Client: How does this nanobody sit on its target, a nucleotidyltransferase from Myxococcia?

Target: MSEIELIRRLIETKVEFVVVGGFAAITHGATRLTQDLDVCASFSEENLERLLAALSGIHPHFRAPARRPLPQRAQELAGYRNLYLETDLGDLDLLGEISGLGPYEVVRSRAVTVSLWCLPVPVLEIDALIEAKRALGRAKDLDVVQELEAVRAKLRGR

Starting design: QVQLVESGGGLVQAGDSLRLACAASGITFSDYSMGWFRQAPGKEREYIARISWFRGRAYYADSVKGRYTISRDNAKNTAYLQMNSLKPEDTANYYCAALTYGGSGRREEAYGYWGQGTQVTVSS

A model of the two together, with the target as the first chain:
């Protein structure tokens, strides 16, 4: 619910992003619950300006560990590689690159458009999502890989 | 040095309530989001709730939503978990943790400080 409103804001302000992580897995048919929205995004100054506009009015701030103010000018955000934010609409994690895949430009080339609530949402395609989860290598990530592989098999079996 | 100490666990009957406390020392408590996790025998540790450092916003796993309430008292450096309508399935070791790293607040890897746990046992 709140994730859809966050995505709607990103689309309407023309932020360059691709949905990844647990929410991407759900859009492909995984059943794991998530309340976090993970995206891979361009950290260009222009895109960061769009991001700040998208988050206007919902009190974006760093989730952890300290009370560091979120810079209000895109120029001050250019040095970040990731933004781990909390907003009034929930958590939003923005990653400049994805382990096992690469920077936003590569991730974008691996995205498919999924219609969610009449919105054209760029989502990391299932093969790339599996590659990223394998690259993390943790036991919990490998369990997700098994679920995604089962989902992929169903999709290819039509 | 950072310490998180859980208390309030015990043996209760199904339908009962318990309140867990997590007393923190060695950190500026008000700067940390705090989480509760549980681990039933033979299972992986499960996220159940988090309370934000920012305005105390509370988050819950679907498995406990509506039955559990997380809260904090920054003057006492303490996080609380009120557990109502307890079920035998809630039997577990309950851990509090402080969110220290980036990434998902639902994943234990984002938490760098952990308590030792307190046992909650719910008999049928």
């Amino acid at each position: 619910m709140s994730e859809i409103e966050l995505i709607r804001r990103l689309i309407e302000t023309k932020v360059e992003f691709v949905v990844v992580g647990g929410f991407a897995a759900i859009t492909h048919g995984a059943t794991r619950l998530t309340q976090d929205l993970d995206v891979c995004a361009s950290f260009s100054e222009e895109n960061l300006e769009r991001l700040l506009a998208a988050l206007s009015g919902i009190h974006p701030h760093f989730r952890a560990p300290a009370r560091r103010p979120l810079p209000q000018r895109a120029q001050e955000l250019a040095g970040y590689r990731n933004l781990y934010l909390e907003t009034d609409l929930g958590d939003l994690d923005l990653l400049g690159e994805i382990s096992g895949l690469g920077p936003y430009e590569v991730v974008r080339s691996r995205a498919v458009t999924v219609s969610l609530w009449c919105l054209p949402v760029p989502v990391l395609e299932i093969d790339a999502l599996i590659e990223a989860k394998r690259a993390l290598g943790r036991a919990k990530d490998l369990d997700v890989v098994q679920e995604l592989e089962a989902v992929r098999a169903k999709l290819r079996g039509r | 040095q950072v310490q998180l100490v859980e208390s309030g666990g015990g043996l209760v009957q199904a339908g009962d309530s318990l309140r867990l406390a997590c007393a923190a020392s060695g950190i500026t408590f008000s700067d940390y989001s705090m989480g509760w996790f549980r681990q039933a025998p033979g299972k992986e540790r499960e996220y159940i709730a988090r309370i934000s450092w920012f305005r105390g916003r509370a988050y819950y796993a679907d498995s406990v939503k509506g039955r559990y309430t997380i809260s904090r008292d920054n003057a006492k450096n303490t996080a609380y978990l009120q557990m109502n309508s307890l079920k035998p399935e809630d039997t577990a070791n309950y851990y509090c943790a402080a969110l220290t790293y980036g990434g998902s607040g639902r994943r234990e890897e984002a938490y760098g400080y952990w308590g030792q746990g307190t046992q909650v046992t719910v008999s049928s």

Consultant: Every structure and outcome here is a computed prediction, with no binding measurements behind it. Numbering is sequential along each chain, not by an antibody scheme.

The binder's CDR2 lays W53 and F54 against a target loop bearing H59, H61 and R67, while its R50, S52 and Y59 meet the target's E86. In CDR1, D31 forms a salt bridge with target R67. CDR3 reaches the target's R63, A64 and D36.

Client: Does D31G/T100H/G102D/G103A improve affinity?

Consultant: No, predicted affinity drops sharply, and no reliable pose emerges. The binder gives up D31's salt bridge to target R67, along with flexible CDR3 glycines, including G103, whose backbone hydrogen bonds to target R63. Any of these could matter. The parent sequence stays.

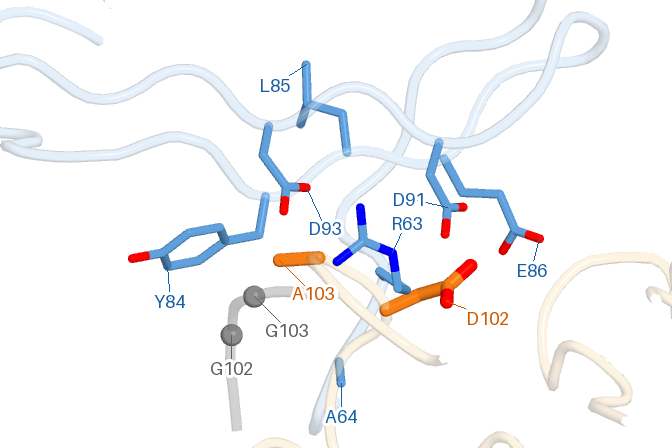
G103A and G102D overlaid on the parent's pose near target R63, Y84 and E86, with old side chains gray, new ones orange and target residues blue. Dashes in these pictures mark polar contacts in a single prediction; the text follows the consensus of the predictions, so the two can differ.

Client: Is F54W a stronger binder than the parent sequence, or a weaker one?

Consultant: A much weaker one in the prediction, with no dependable placement. The binder's F54 rests against target H59 and H61. Tryptophan is also aromatic, and its larger ring may not fit with the neighbors it has here.

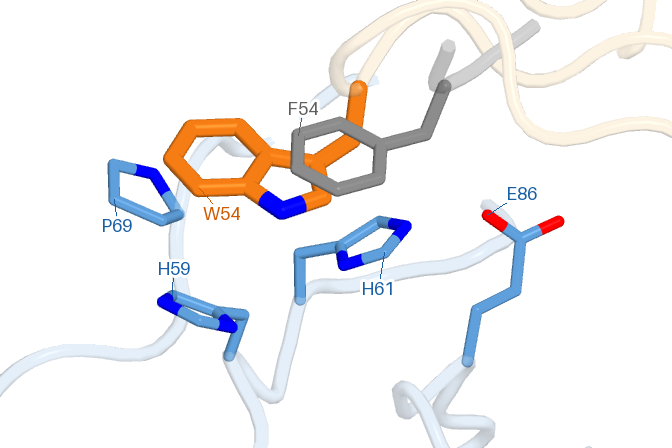
F54W beside target H59 and H61.

Client: With Y32A/R106Y/R107Y/G112S, is the complex more or less stable?

Consultant: Far less stable, as modelled, and the pose is uncertain. The binder's R106 lies against target Q35 and D36, and its R107 pairs with target D141. Tyrosines remove positive charge near those aspartates, though the other mutations, away from steady contacts, could also disturb the loops.

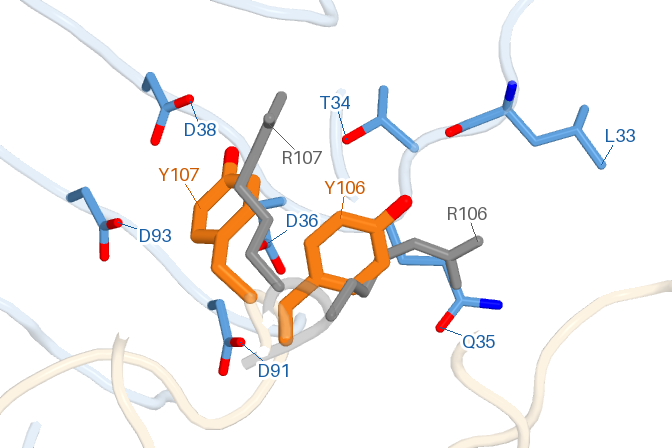
R107Y and R106Y overlaid on the parent's pose near target Q35 and D36.

Client: Compared with the parent sequence, does Y32A/S52G/R55G/R106Y improve binding?

Consultant: No, predicted binding declines steeply, without a convincing pose. Glycine lacks the hydroxyl that the binder's S52 offers target E86. Y32A and R106Y recur from the previous design, but neither is isolated.

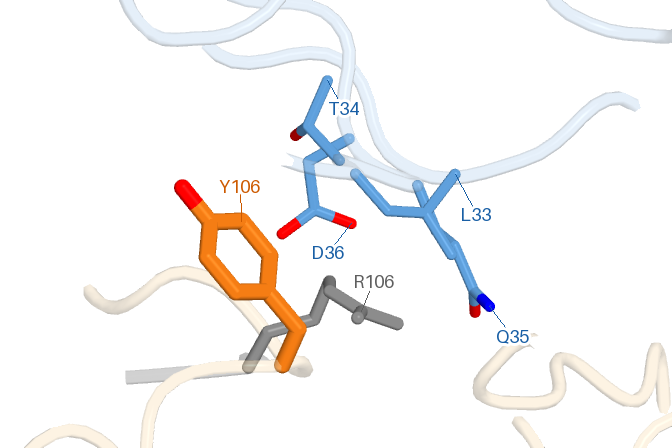
R106Y near target Q35 and D36.

Client: Does S33K/F54R/T100S/G105M raise affinity?

Consultant: No, computed affinity falls a long way, and the binder finds no clear position. S33K puts positive charge near target R63, and F54R removes the ring lying against target H59 and H61. Repulsion and lost packing are both plausible.

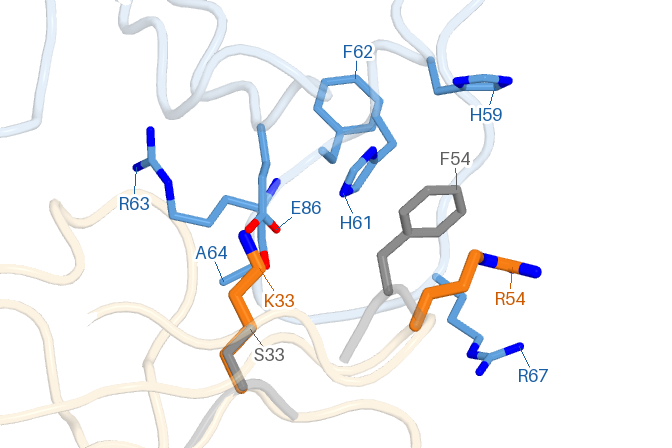
F54R and S33K overlaid on the parent's pose near target H59, H61 and R63.

Client: Is W53F/F54W/G103E/G105P stronger or weaker than the parent sequence?

Consultant: Much stronger, by prediction, and it becomes the parent sequence. The binder's F53 still packs against target H61 and R67, though without tryptophan's hydrogen bonding to the target backbone. Its W54 keeps the contacts with target H59 and H61 and adds a hydrogen bond to D88, which phenylalanine's ring cannot make.

In CDR3, E103 lies against target Y84 and P105 against target R63. The binder's backbone hydrogen bond to R63 shifts from position 103 to G102, and its S104 lets go of target D36. Since F54W alone fares badly, the smaller ring at 53 may make room for it, but the gain belongs to the whole set.

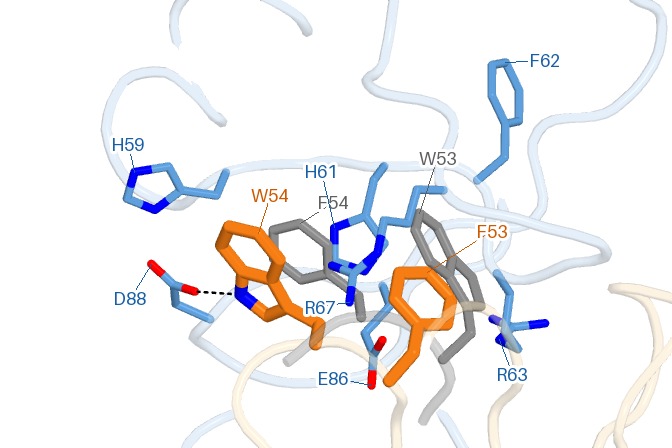
W53F and F54W among target H59, H61, R67 and D88.

Client: Does G102P make the complex more or less stable?

Consultant: It is predicted to be about equally stable. The binder's P102 keeps the backbone hydrogen bond to target R63 and adds packing against Y84, while its Y59 gains a hydrogen bond to target D91. The extra contacts bring no clear benefit, so G102 stays.

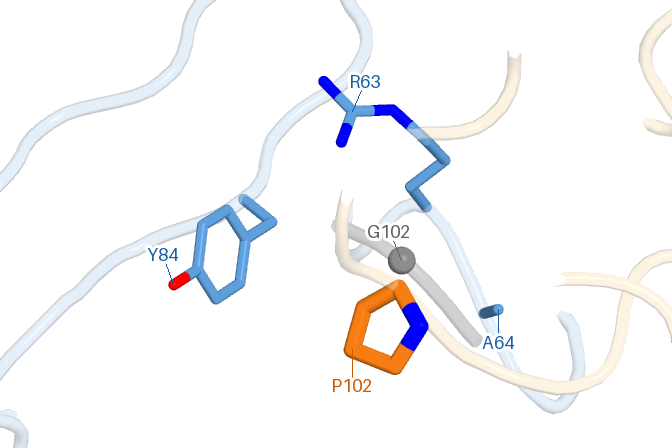
G102P beside target R63, A64 and Y84.

Client: Is binding improved with F53D?

Consultant: No, modelled binding declines greatly. Aspartate forms a salt bridge with target R67, but the binder's D31 loses its own. The ring's packing against target H61 and R67 also goes, and the new negative charge sits near target E86. This spot seems to favor a ring over a charge.

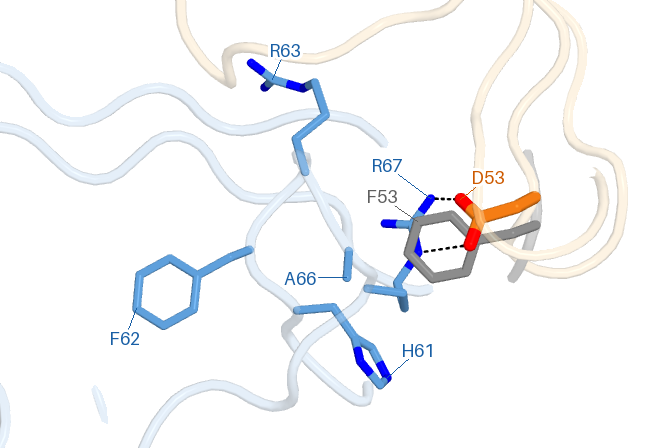
F53D near target H61 and R67.

Client: Does Y32P/F53I/E103D/P105L improve affinity?

Consultant: No, expected affinity is far lower, with no trustworthy pose. The binder trades the flat ring against target H61 and R67 for a branched chain, shortens the residue against Y84, and replaces the proline against R63. The effects can't be separated.

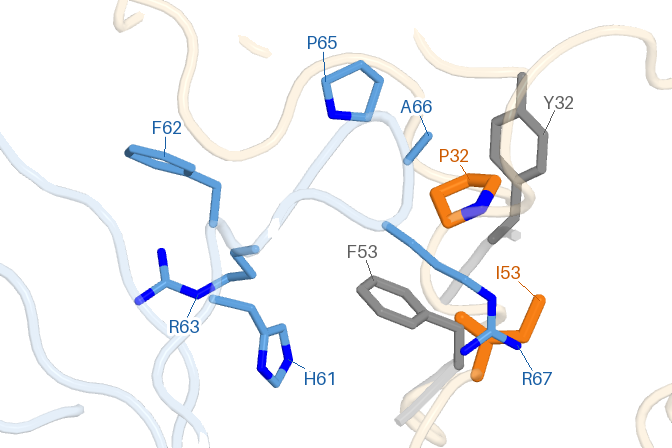
F53I and Y32P overlaid on the parent's pose near target H61, P65 and R67.

Client: Is T100F a stronger or a weaker binder?

Consultant: Much weaker in the model, which cannot place it with confidence. The binder's T100 only grazes target A64 and P65, so lost contacts explain little. A bulky ring may crowd that loop or reshape CDR3.

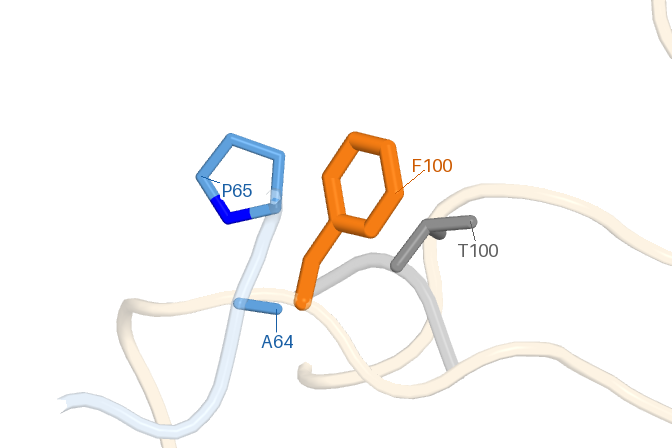
T100F beside target A64 and P65.

Client: Would R57V leave the complex more or less stable?

Consultant: Far less stable, the prediction says, with no settled pose. The binder's R57 hydrogen bonds to the backbone of target D88. Valine's short, nonpolar side chain cannot do that, and it removes positive charge from an acidic neighborhood, which probably explains the loss.

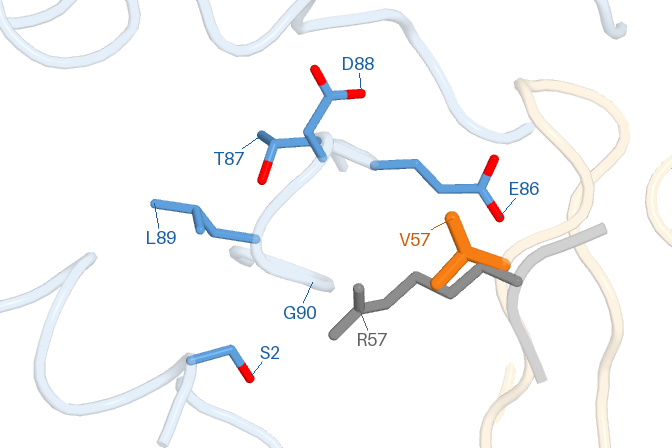
R57V near target E86, D88 and G90.

Client: Does F53H bind better than the parent sequence?

Consultant: No, predicted binding declines, though less than with aspartate. Histidine still packs against target R67 but no longer against H61. The binder also loses the salt bridges from D31 to target R67 and from R50 to target E86. A smaller, more polar ring apparently fills this spot less well.

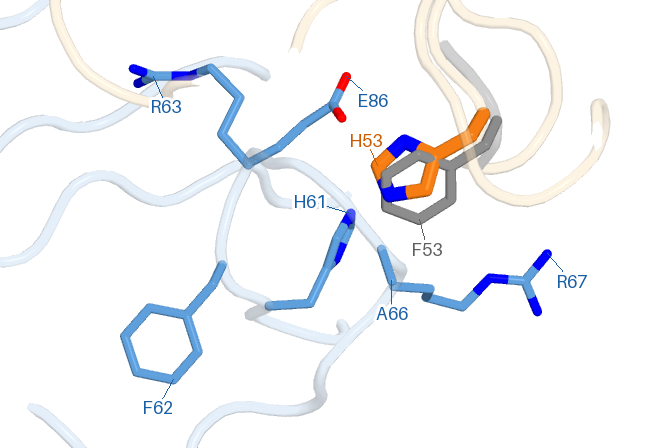
F53H near target H61, R67 and E86.

Client: Does E103N improve affinity?

Consultant: No, computed affinity holds steady. Asparagine packs against target Y84 just as glutamate does, which suggests that the negative charge is dispensable. The parent sequence keeps E103.

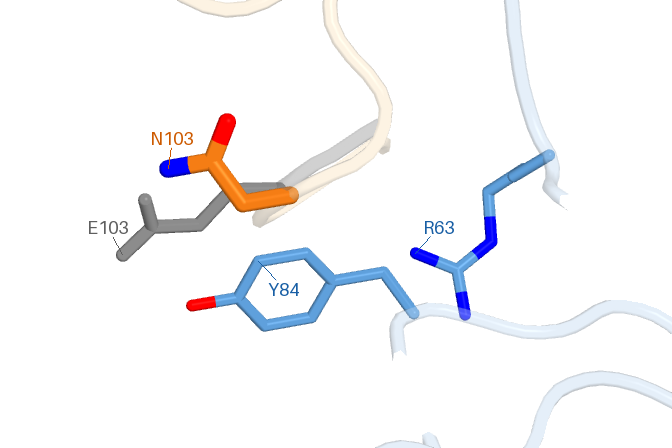
E103N beside target R63 and Y84.

Client: Is S52Y/F53Y/R57N/Y59W stronger or weaker?

Consultant: Much weaker, as predicted, and its placement is unreliable. The binder's S52 and Y59 both hydrogen bond to target E86, and larger residues may spoil that arrangement. R57N also shortens the side chain reaching target D88. No single cause stands out.

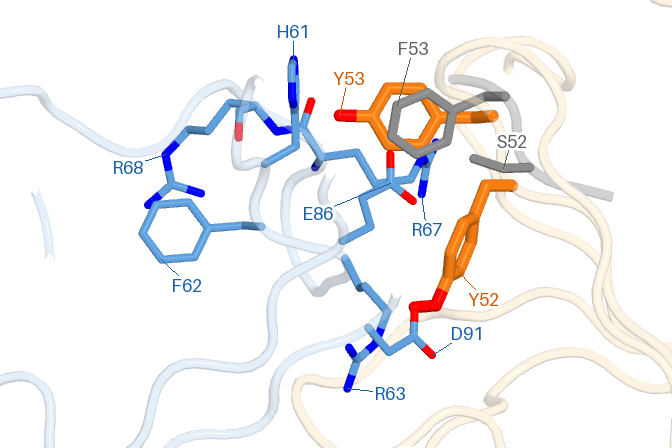
F53Y and S52Y near target H61, R67 and E86.

Client: With R107G, is the complex more or less stable?

Consultant: More stable in the prediction, and this becomes the parent sequence. The binder's R107, paired with target D141 at the start, has no steady contact in the sequence being mutated, and neither does glycine. Elsewhere, the binder's D31 gains a backbone hydrogen bond with target R67, and its Y59 one with D91. The latter also appears in designs predicted to be weaker, so it explains little. Glycine may let CDR3 settle, or remove unwelcome charge near target K140.

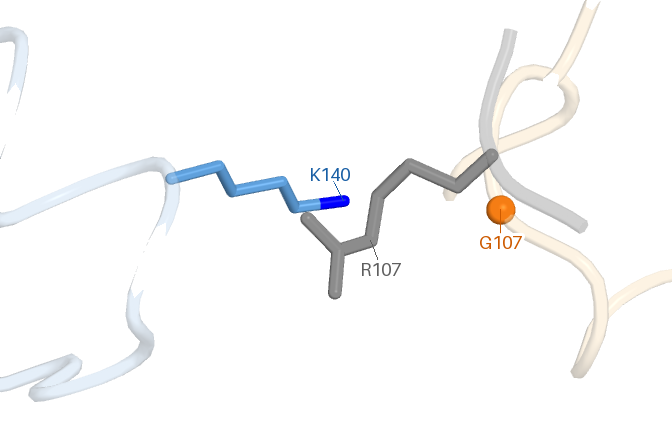
R107G with target K140.

Client: Does D31N/S52D/R55K/Y101F improve binding over the parent sequence?

Consultant: No, modelled binding declines sharply, leaving no credible pose. D31N removes the charge paired with target R67, and S52D sets a negative charge beside target E86. R55K also alters a residue that now forms a salt bridge with target D88. Each could contribute.

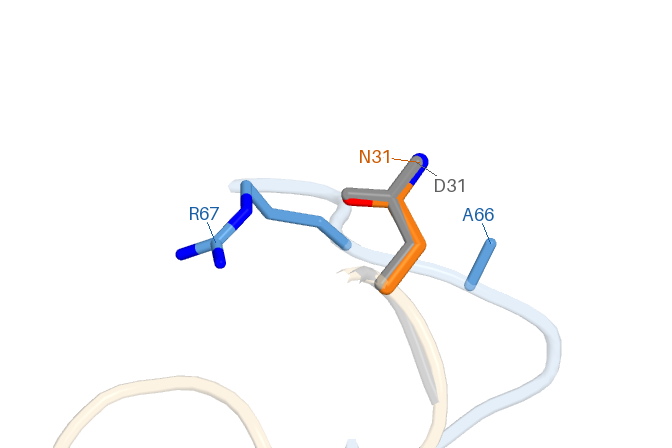
D31N overlaid on the parent's pose beside target A66 and R67.

Client: Does S30E/D31L/S52Y/R57F raise affinity?

Consultant: No, predicted affinity drops heavily, and the pose is unresolved. The binder loses D31's charge against target R67, S52's small polar side chain at E86, and R57's hydrogen bond to the D88 backbone. Larger nonpolar groups seem poor substitutes, although they change together.

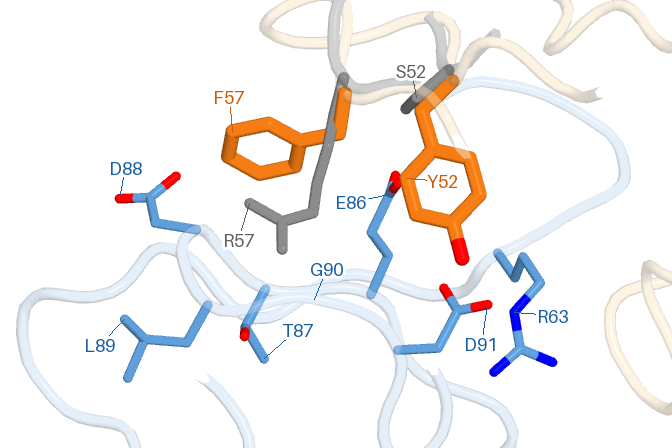
R57F and S52Y overlaid on the parent's pose near target E86, D88 and G90.

Client: Which design is best overall?

Consultant: The one carrying W53F/F54W/G103E/G105P/R107G. It is predicted to bind far better than the start, with a confidently modelled interface.

Final design: QVQLVESGGGLVQAGDSLRLACAASGITFSDYSMGWFRQAPGKEREYIARISFWRGRAYYADSVKGRYTISRDNAKNTAYLQMNSLKPEDTANYYCAALTYGESPRGEEAYGYWGQGTQVTVSS

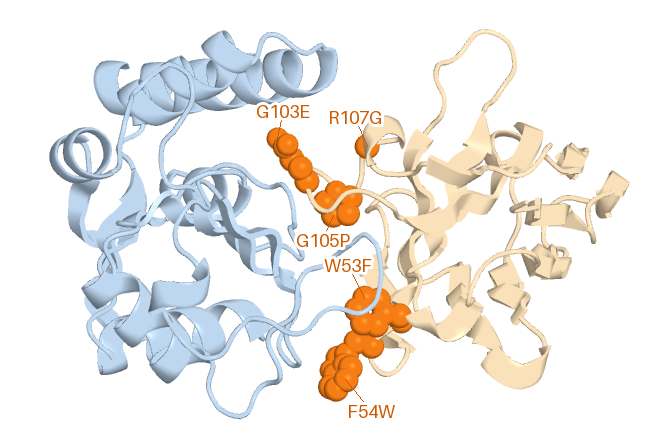
The final complex, with the target pale blue, the binder pale orange and side chains that differ from the start as orange spheres.

Client: What does this target want from a binder?

Consultant: The predictions favor aromatic rings against the target's H59, H61 and R67: phenylalanine at binder position 53 and tryptophan at 54, the latter favored only alongside its companion mutations. The binder's acidic D31 complements target R67.

The target's acidic E86, D88 and D91 are met by the binder's R50, R55 and R57 and the hydroxyls of S52 and Y59. Of these, only R57 is tested alone. In CDR3, the favored design puts L99, the G102 backbone and P105 against target R63, and R106 against D36. Position 102 also accepts proline, 103 takes glutamate or asparagine against target Y84, and 107 does better as glycine than arginine.

The predictions argue against aspartate or histidine at binder position 53, a bulky ring at 100 and valine at 57. More tentatively, they discourage replacing D31 or S52, since those mutations appear only in combinations.